# Fitting a nanobody to the face of a DUF4136 domain

How does a binder cover a surface that is oily in some places and charged in others? The site on this DUF4136 domain-containing protein from Chlorobiaceae is made mostly of strands bearing aliphatic and aromatic side chains, with a lysine and a glutamate alongside. Burying nonpolar surface usually pays, while burying an unpartnered charge usually costs. Every structure and outcome here comes from computationally modelling and evaluating interfaces, and nothing is measured.

The target sequence: MPGGWTTFRSLSDSDQAVFREATSQLLGVKYEPLLVRTQVVAGMNYEYYCLAKVVAPKSTWYPVLVQIFKPLQGKAVVKQIIR

The starting nanobody: QVQLVETGGGLVQTGGSLRLSCKASGRTSSIFAMGWFRQAPGKERDFVAKIYLLFDVTTYADSVKGRFTISRDNASNMVYLLMNNLKPEDTAVYYCAAEDKDLVSEDDKNRQNYWGQGTQVTVSS

Predicted structure:
């Protein structure tokens, strides 16, 4: 069994960096991460509670969960976005 | 506009329990988080607990973890703070607060957009 998930907390600078790394290629939606929790695996799983906004006139913010995996070696990747 | 009204404060002995309630009314559809803050005399207002409404994600100040529980009733626009094992240091005015997704501040992502009037909690030794 992988390690347990932490509780949700504010993002550290490293949490911000992982988020930017994994989401840098996403277009059309702006994501603002508010909270994060982590799970130790072979690497690290991250789950970010975010506000998201479509980049368009008169769009509004909506909450999403963004799940990211950071491998021991390699780039962090988005696994799922739950709305 | 959104109005927040707290109830349930009062005097309780050390080790006792109280449940605070906060009713949100008005244009509440854009509220994505509600929470509780407290202010003791001569102190700054401190975070206590918050619930993020869509996924019911909760966070707590370290000083209240394991003793306080935040919860909500979506049907009635109520948020509750169940406070168990109260201590004299929990004495404060407790404020309900809310965050509005239409008013997100890039400069301060923890900025509360609405505040209630506060309810006094006094824990006697």
């Amino acid at each position: 069994m992988p390690g347990g998930w932490t509780t949700f907390r504010s993002l550290s600078d490293s949490d911000q960096a992982v988020f930017r790394e994994a989401t840098s290629q996403l277009l059309g939606v702006k994501y603002e991460p508010l909270l994060v929790r982590t799970q130790v695996v072979a690497g690290m799983n991250y789950e970010y509670y975010c506000l998201a906004k479509v980049v368009a006139p008169k769009s509004t913010w909506y909450p999403v969960l963004v799940q990211i995996f950071k491998p021991l070696q390699g780039k962090a990747v988005v696994k799922q976005i739950i709305r | 506009q959104v109005q927040l009204v707290e109830t349930g404060g009062g005097l309780v002995q050390t080790g006792g329990s109280l449940r605070l309630s906060c009713k949100a009314s008005g244009r509440t559809s854009s509220i994505f988080a509600m929470g509780w803050f407290r202010q003791a005399p001569g102190k700054e207002r401190d975070f206590v607990a918050k619930i993020y409404l869509l996924f019911d994600v909760t966070t707590y100040a370290d000083s209240v973890k394991g003793r306080f529980t935040i919860s909500r009733d979506n049907a009635s626009n109520m948020v509750y703070l169940l406070m168990n094992n109260l201590k004299p240091e929990d004495t404060a005015v407790y404020y309900c607060a809310a965050e509005d997704k239409d008013l997100v501040s890039e400069d301060d992502k923890n900025r509360q957009n609405y505040w209630g009037q506060g309810t006094q909690v006094t824990v006697s030794s």

Residues are numbered sequentially along each chain, not by an antibody scheme. At the outset, the nanobody's CDR1 touches target L51, its CDR2 covers a hydrophobic patch around target Y49, and its CDR3 meets target W61 and the charged K30 and E32. Each mutant is built on and compared with the incumbent, the best design so far.

## Y52->D

Suppose someone claims that Y52->D, in CDR2, makes a better binder. Do you agree? The prediction disagrees: it binds worse. The tyrosine lies against target L35 and Y49, whereas the aspartate mutant cannot be placed reliably. Trading that ring for a charge plausibly costs too much in these surroundings, so tyrosine stays.

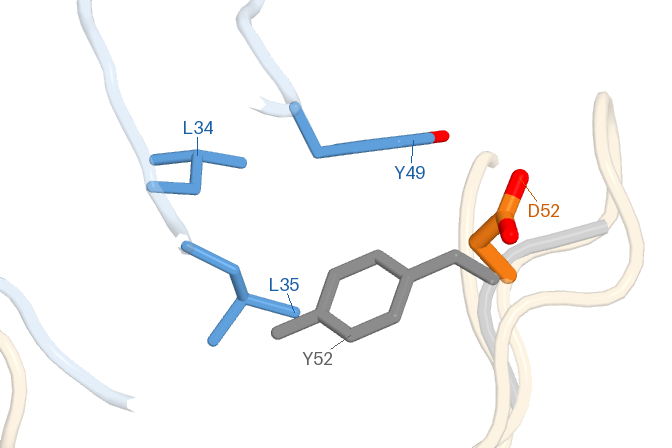
Y52->D is laid onto the earlier pose near target L34, L35 and Y49, with the old side chain gray, the new one orange and target residues blue. These views use one predicted model apiece and draw its polar contacts as dashes; a bond that most other predictions lack is treated as absent in the text.

## Y52->E

Would you expect Y52->E to loosen the nanobody's hold? Yes, it is predicted to loosen greatly. Again the model settles on no dependable arrangement. Glutamate reaches farther than aspartate, but apparently that does not replace the ring's contacts with target L35 and Y49.

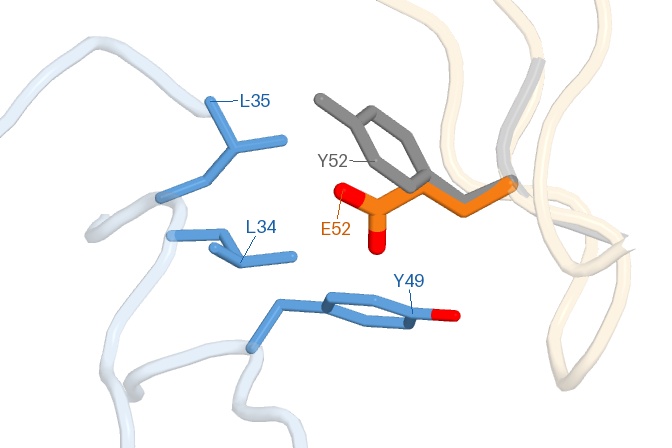
Y52->E is overlaid on the earlier pose beside target L34, L35 and Y49.

## L54->F

Is there any binding benefit from L54->F, also in CDR2? Neither benefit nor harm is predicted. Leucine and phenylalanine both rest on target P63, and the larger ring finds no additional partner. Leucine is kept.

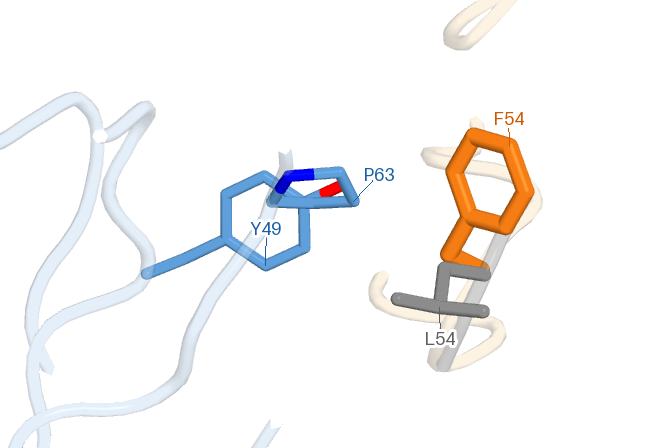
L54->F is shown with target Y49 and P63.

## K101->I

Should we prioritize K101->I when choosing binders to make? Yes, predicted binding rises. The lysine in CDR3 touches only target W61, while isoleucine also reaches L51 and Y62. A compact hydrocarbon seems to suit this nonpolar spot, even though binder F55 loses touch with target P63. This mutant becomes the incumbent.

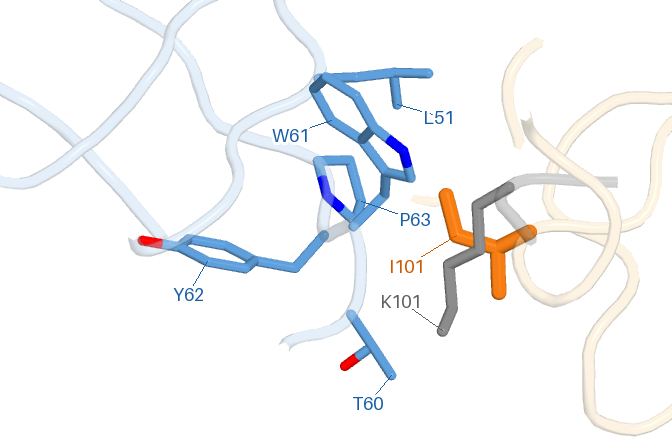
K101->I is shown among target L51, T60, W61, Y62 and P63.

## Y52->L

What does Y52->L do to the strength of the complex? Nothing notable, by the computation. Leucine keeps the contact with target Y49 and gives up L35, so an aromatic ring appears dispensable here. With no gain, the swap is set aside.

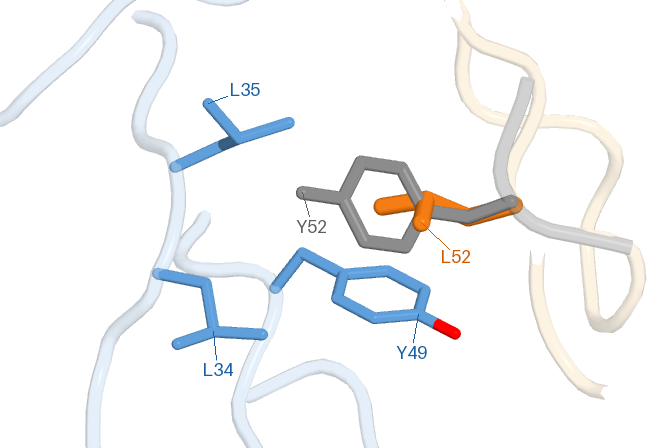
Y52->L is shown beside target L34, L35 and Y49.

## Y52->I

Would you agree that Y52->I improves on the incumbent? The model disagrees, predicting much worse binding. Where tyrosine meets target L35 and Y49, the isoleucine mutant yields no trustworthy placement. Since leucine is tolerated, branching next to the backbone may be the trouble, though there are no contacts to confirm it.

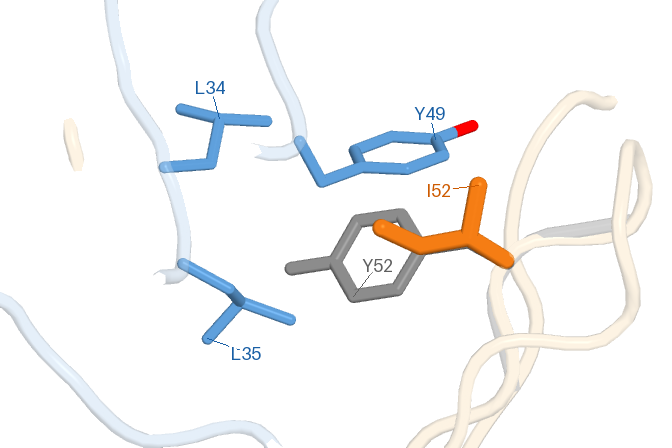
Y52->I is superposed on the earlier pose near target L34, L35 and Y49.

## Y52->F

Does Y52->F loosen the grip? No, the predicted hold is essentially unchanged. Phenylalanine retains target L35 and Y49 and adds L34. The tyrosine hydroxyl seems to contribute little, and the extra contact earns no promotion.

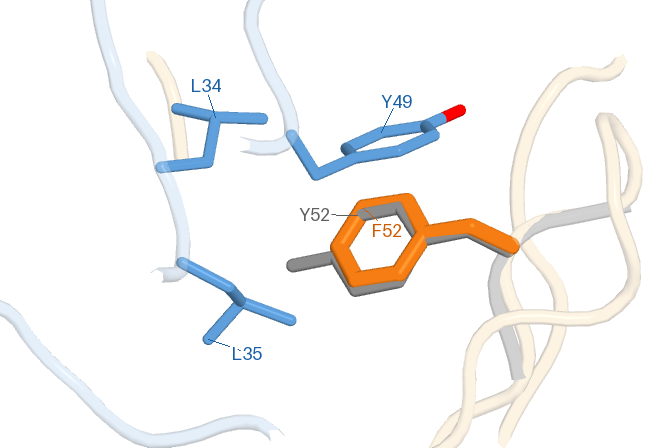
Y52->F is drawn with target L34, L35 and Y49.

## V57->W

Does binding gain anything from V57->W? No, it is predicted to be a severe liability. This CDR2 valine nestles against target F8 and Y49, and with tryptophan the docking becomes uncertain. The indole is probably too bulky for the space, so valine remains.

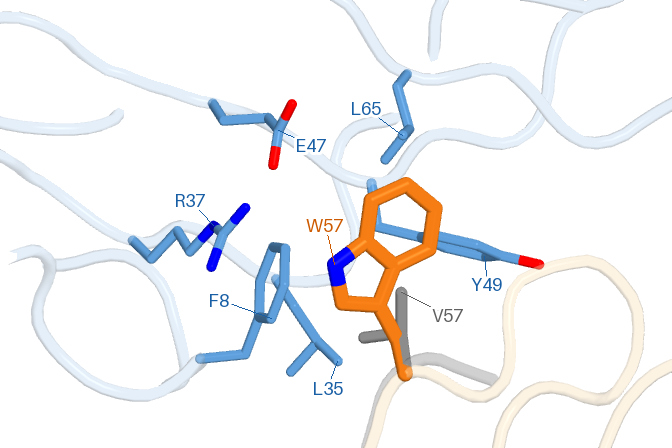
V57->W is laid onto the earlier pose amid target F8, L35, R37, E47, Y49 and L65.

## K109->R

Does K109->R deserve priority? Not particularly, as expected binding is about the same. In the incumbent, this CDR3 lysine leans on target E32 and W61. Arginine forms a salt bridge with E32 but leaves W61, and the two changes may cancel. Lysine stays.

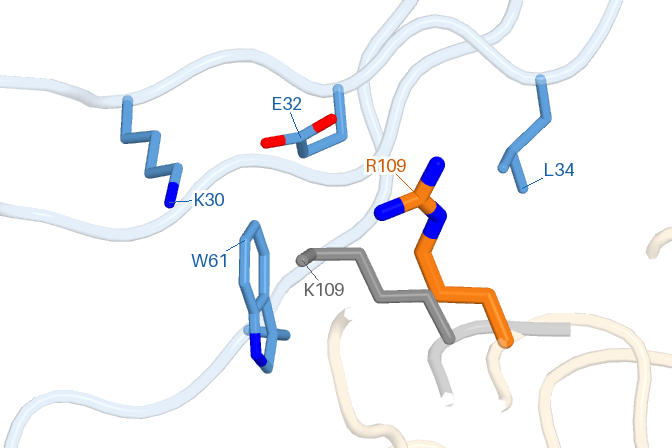
K109->R is shown with target K30, E32, L34 and W61.

## I101->W

How does I101->W affect the complex? It weakens it, according to the model. Tryptophan keeps target W61 and reaches P63, but abandons L51 and Y62, while binder K109 also loses W61. The large, flat ring presumably cannot settle where isoleucine does, and the incumbent stands.

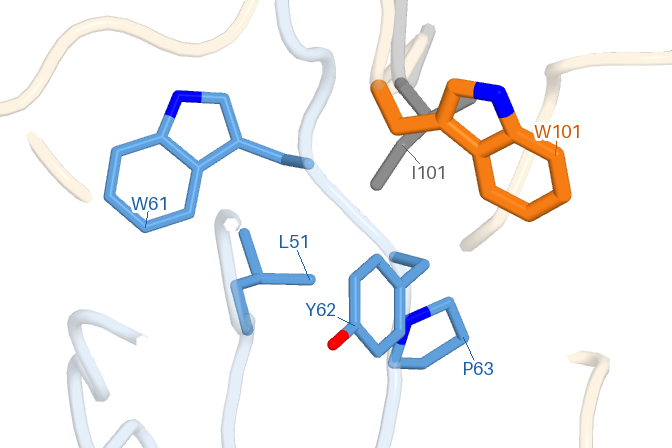
I101->W is shown among target L51, W61, Y62 and P63.

## Y52->R

The Y52->R mutant beats the incumbent: agree or disagree? Disagree, since their predicted binding is about equal. Arginine covers target L35 and Y49 as tyrosine does, perhaps using its long stem and flat tip in place of the ring. Binder F55 regains target P63 and binder K109 reaches target L51, but to no net advantage, so the swap is dropped.

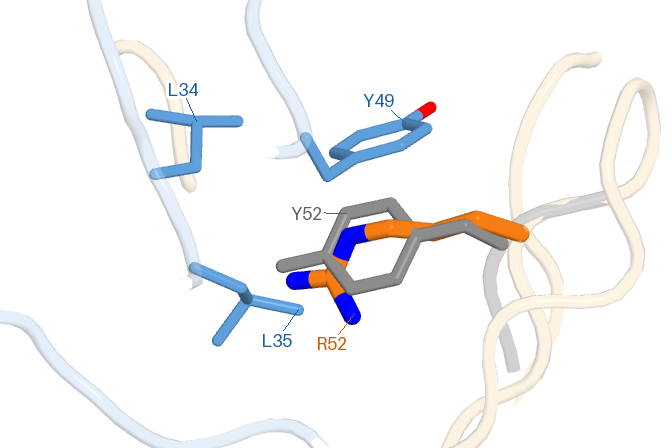
Y52->R is drawn beside target L34, L35 and Y49.

## F32->L

Would you expect F32->L, in CDR1, to relax the hold? No, the computed hold stays much as it is. Leucine preserves the contact with target L51 and adds P63. Either hydrophobic side chain seems adequate, and phenylalanine is retained.

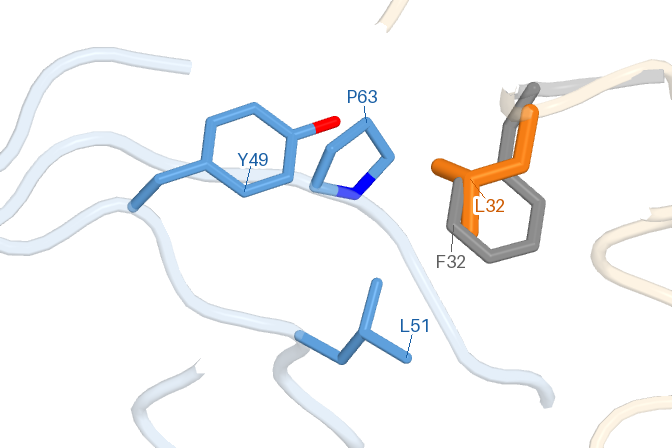
F32->L is shown with target Y49, L51 and P63.

## V104->F/S105->D

Is there a benefit from the CDR3 pair V104->F/S105->D? Yes, a predicted benefit. Valine touches target L51 and W61, and phenylalanine extends that coverage to E32 and L34. Neither serine nor aspartate at 105 holds a lasting contact.

Nearby, binder E106 now rests against target E32, and binder K109 exchanges its packing against target E32 and W61 for a salt bridge to E32. Binder F55 recovers target P63. The ring's wider reach is a tempting explanation, but neither swap is tested alone, so the credit belongs to the pair. Both enter the new incumbent.

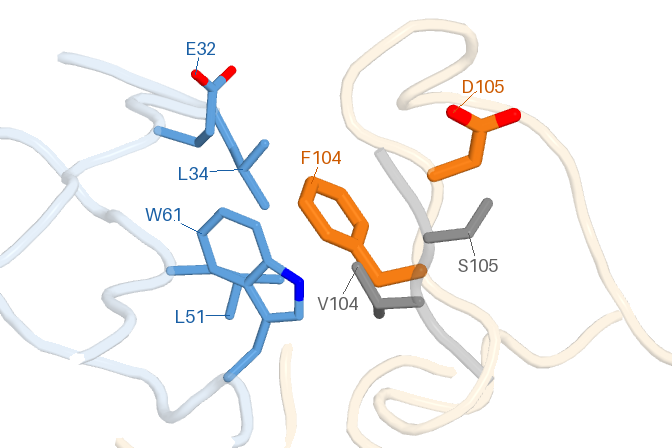
V104->F/S105->D is shown with target E32, L34, L51 and W61.

## L54->K

Should L54->K move up our list of binders to make? Yes, binding is predicted to improve. The nanobody shifts on the target, and lysine lies against target Y49 where leucine touched P63. Binder F32 and Y52 both gain target L34, while Y52 leaves Y49. Binder F55 gains target F8 and loses P63 and V64.

Lysine's hydrocarbon stem can lie along a ring while its charge stays in water. No salt bridge appears, and the gain may belong to the whole rearrangement. This mutant takes over as incumbent.

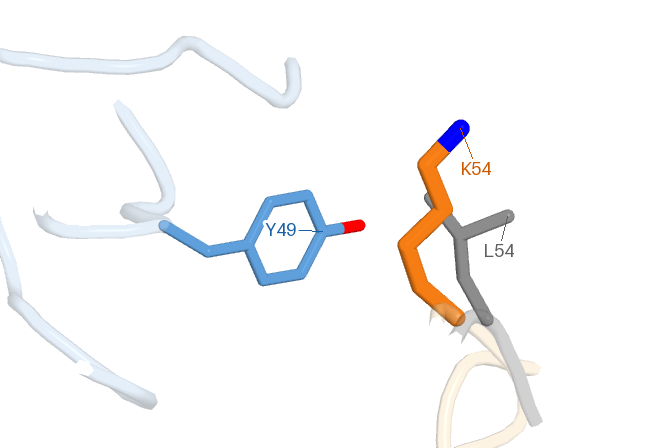
L54->K is shown near target Y49, with the old binder laid onto the new pose.

## D102->R

What does the charge reversal D102->R do to the complex? Nothing notable is predicted. Neither side chain at this CDR3 position engages the target consistently, which probably explains the indifference. Aspartate stays.

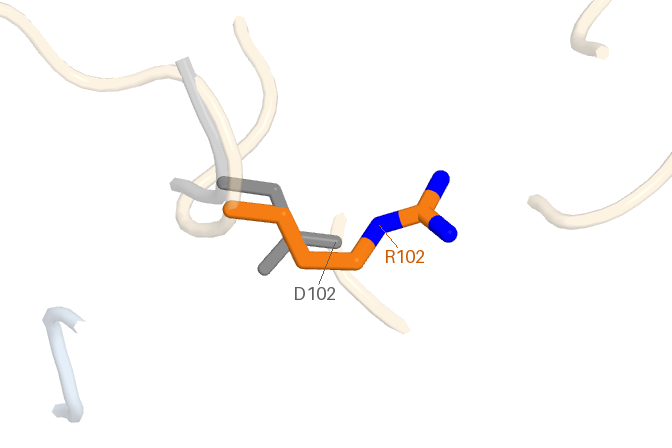
D102->R is shown with no target residue close enough to draw.

## Y52->F

Do you accept the claim that Y52->F makes the present incumbent a better binder? The prediction says they are about equal. Both rings sit against target L34 and L35, so the hydroxyl again looks unimportant. The swap is not adopted.

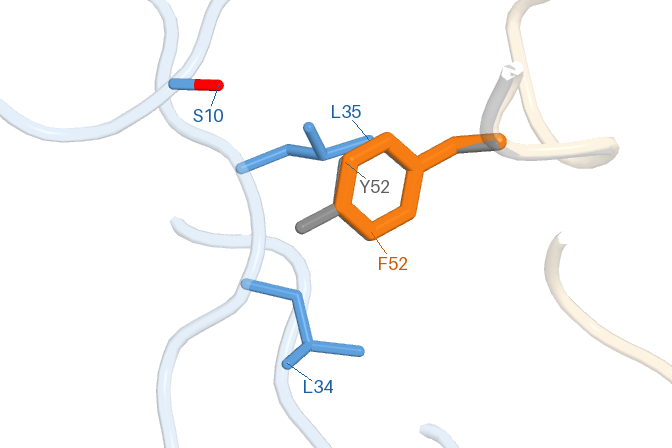
Y52->F is drawn with target S10, L34 and L35.

## E106->D

Will E106->D loosen the hold? No, the modelled hold is about the same. The shorter acid keeps the salt bridge to target K30 and the contact with W61, losing only its contact with the like-charged E32. The useful interactions seem to survive, but nothing is gained, so glutamate remains.

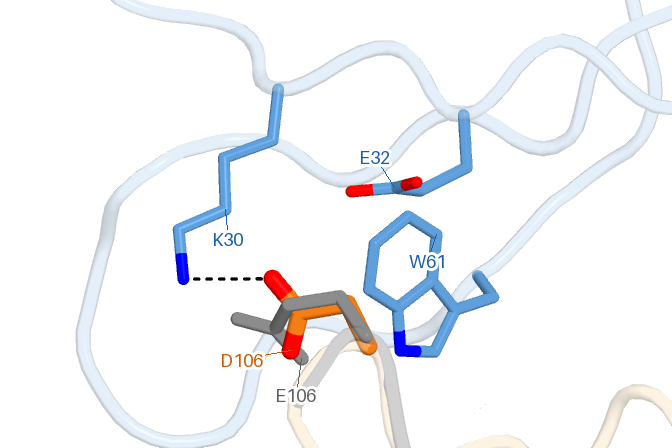
E106->D is shown with target K30, E32 and W61.

## Y52->D

Is there any benefit from Y52->D in the present incumbent? Yes, binding is predicted to strengthen. The tyrosine lies against target L34 and L35, whereas aspartate touches target Y49 and hydrogen-bonds to it. The nanobody shifts again: binder K54 moves from target Y49 to P63, binder F55 trades target F8 for P63 and V64, and binder F32 leaves target L34.

Why does a swap that hurt the starting design help now? The background has changed at binder positions 54, 101, 104 and 105. Perhaps K54 offsets the new charge, or the altered CDR3 steadies the complex enough for the hydrogen bond to form. These mutants cannot separate those possibilities. The swap is kept.

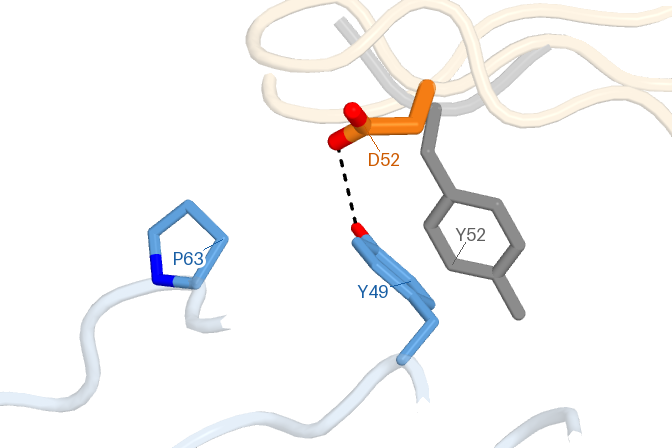
Y52->D is shown near target Y49 and P63, with the old binder laid onto the new pose.

## The resulting design

The best design overall carries Y52->D/L54->K/K101->I/V104->F/S105->D. Its interface is modelled with confidence, and its predicted binding is far better than that of the starting nanobody.

Its sequence: QVQLVETGGGLVQTGGSLRLSCKASGRTSSIFAMGWFRQAPGKERDFVAKIDLKFDVTTYADSVKGRFTISRDNASNMVYLLMNNLKPEDTAVYYCAAEDIDLFDEDDKNRQNYWGQGTQVTVSS

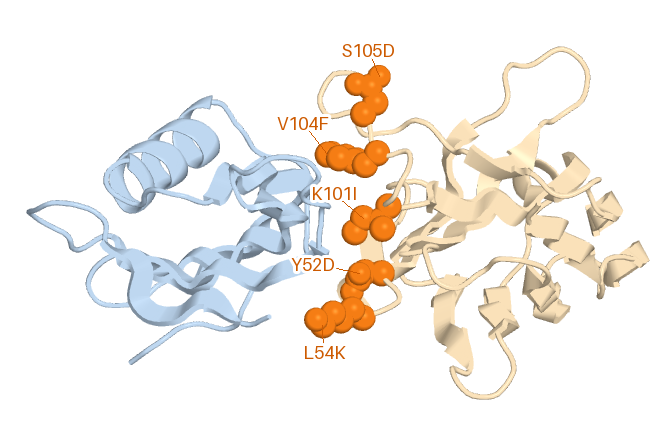
The whole final complex is shown with the target pale blue, the binder pale orange and the side chains that differ from the start as orange spheres.

## What does this target want from a binder?

The predictions favor well-fitted hydrophobic side chains over the two nonpolar patches. In CDR2, binder F55 spans target Y49, P63, V64, L65 and I82, while binder V57 and T59 cover target F8, along with Y49 and L35 respectively. F55 and T59 are never varied, so their importance is inferred from contacts alone. Around target L51 and W61, the model favors isoleucine at binder position 101, phenylalanine at 104 together with aspartate at 105, and either phenylalanine or leucine at 32.

The target's charges find complementary partners, with an acid at binder position 106 pairing with target K30 and a base at 109 with target E32. The exact acid or base appears to matter little. Lysine is favored at binder position 54, and aspartate at 52 can hydrogen-bond to target Y49, though it is favored only with the other retained swaps in place.

The predictions argue against tryptophan at binder positions 57 and 101 and, in the backgrounds tried, against isoleucine or glutamate at 52. More bulk or more contacts do not by themselves improve predicted binding, and a swap rejected in one design can be worth retesting once its neighbors change.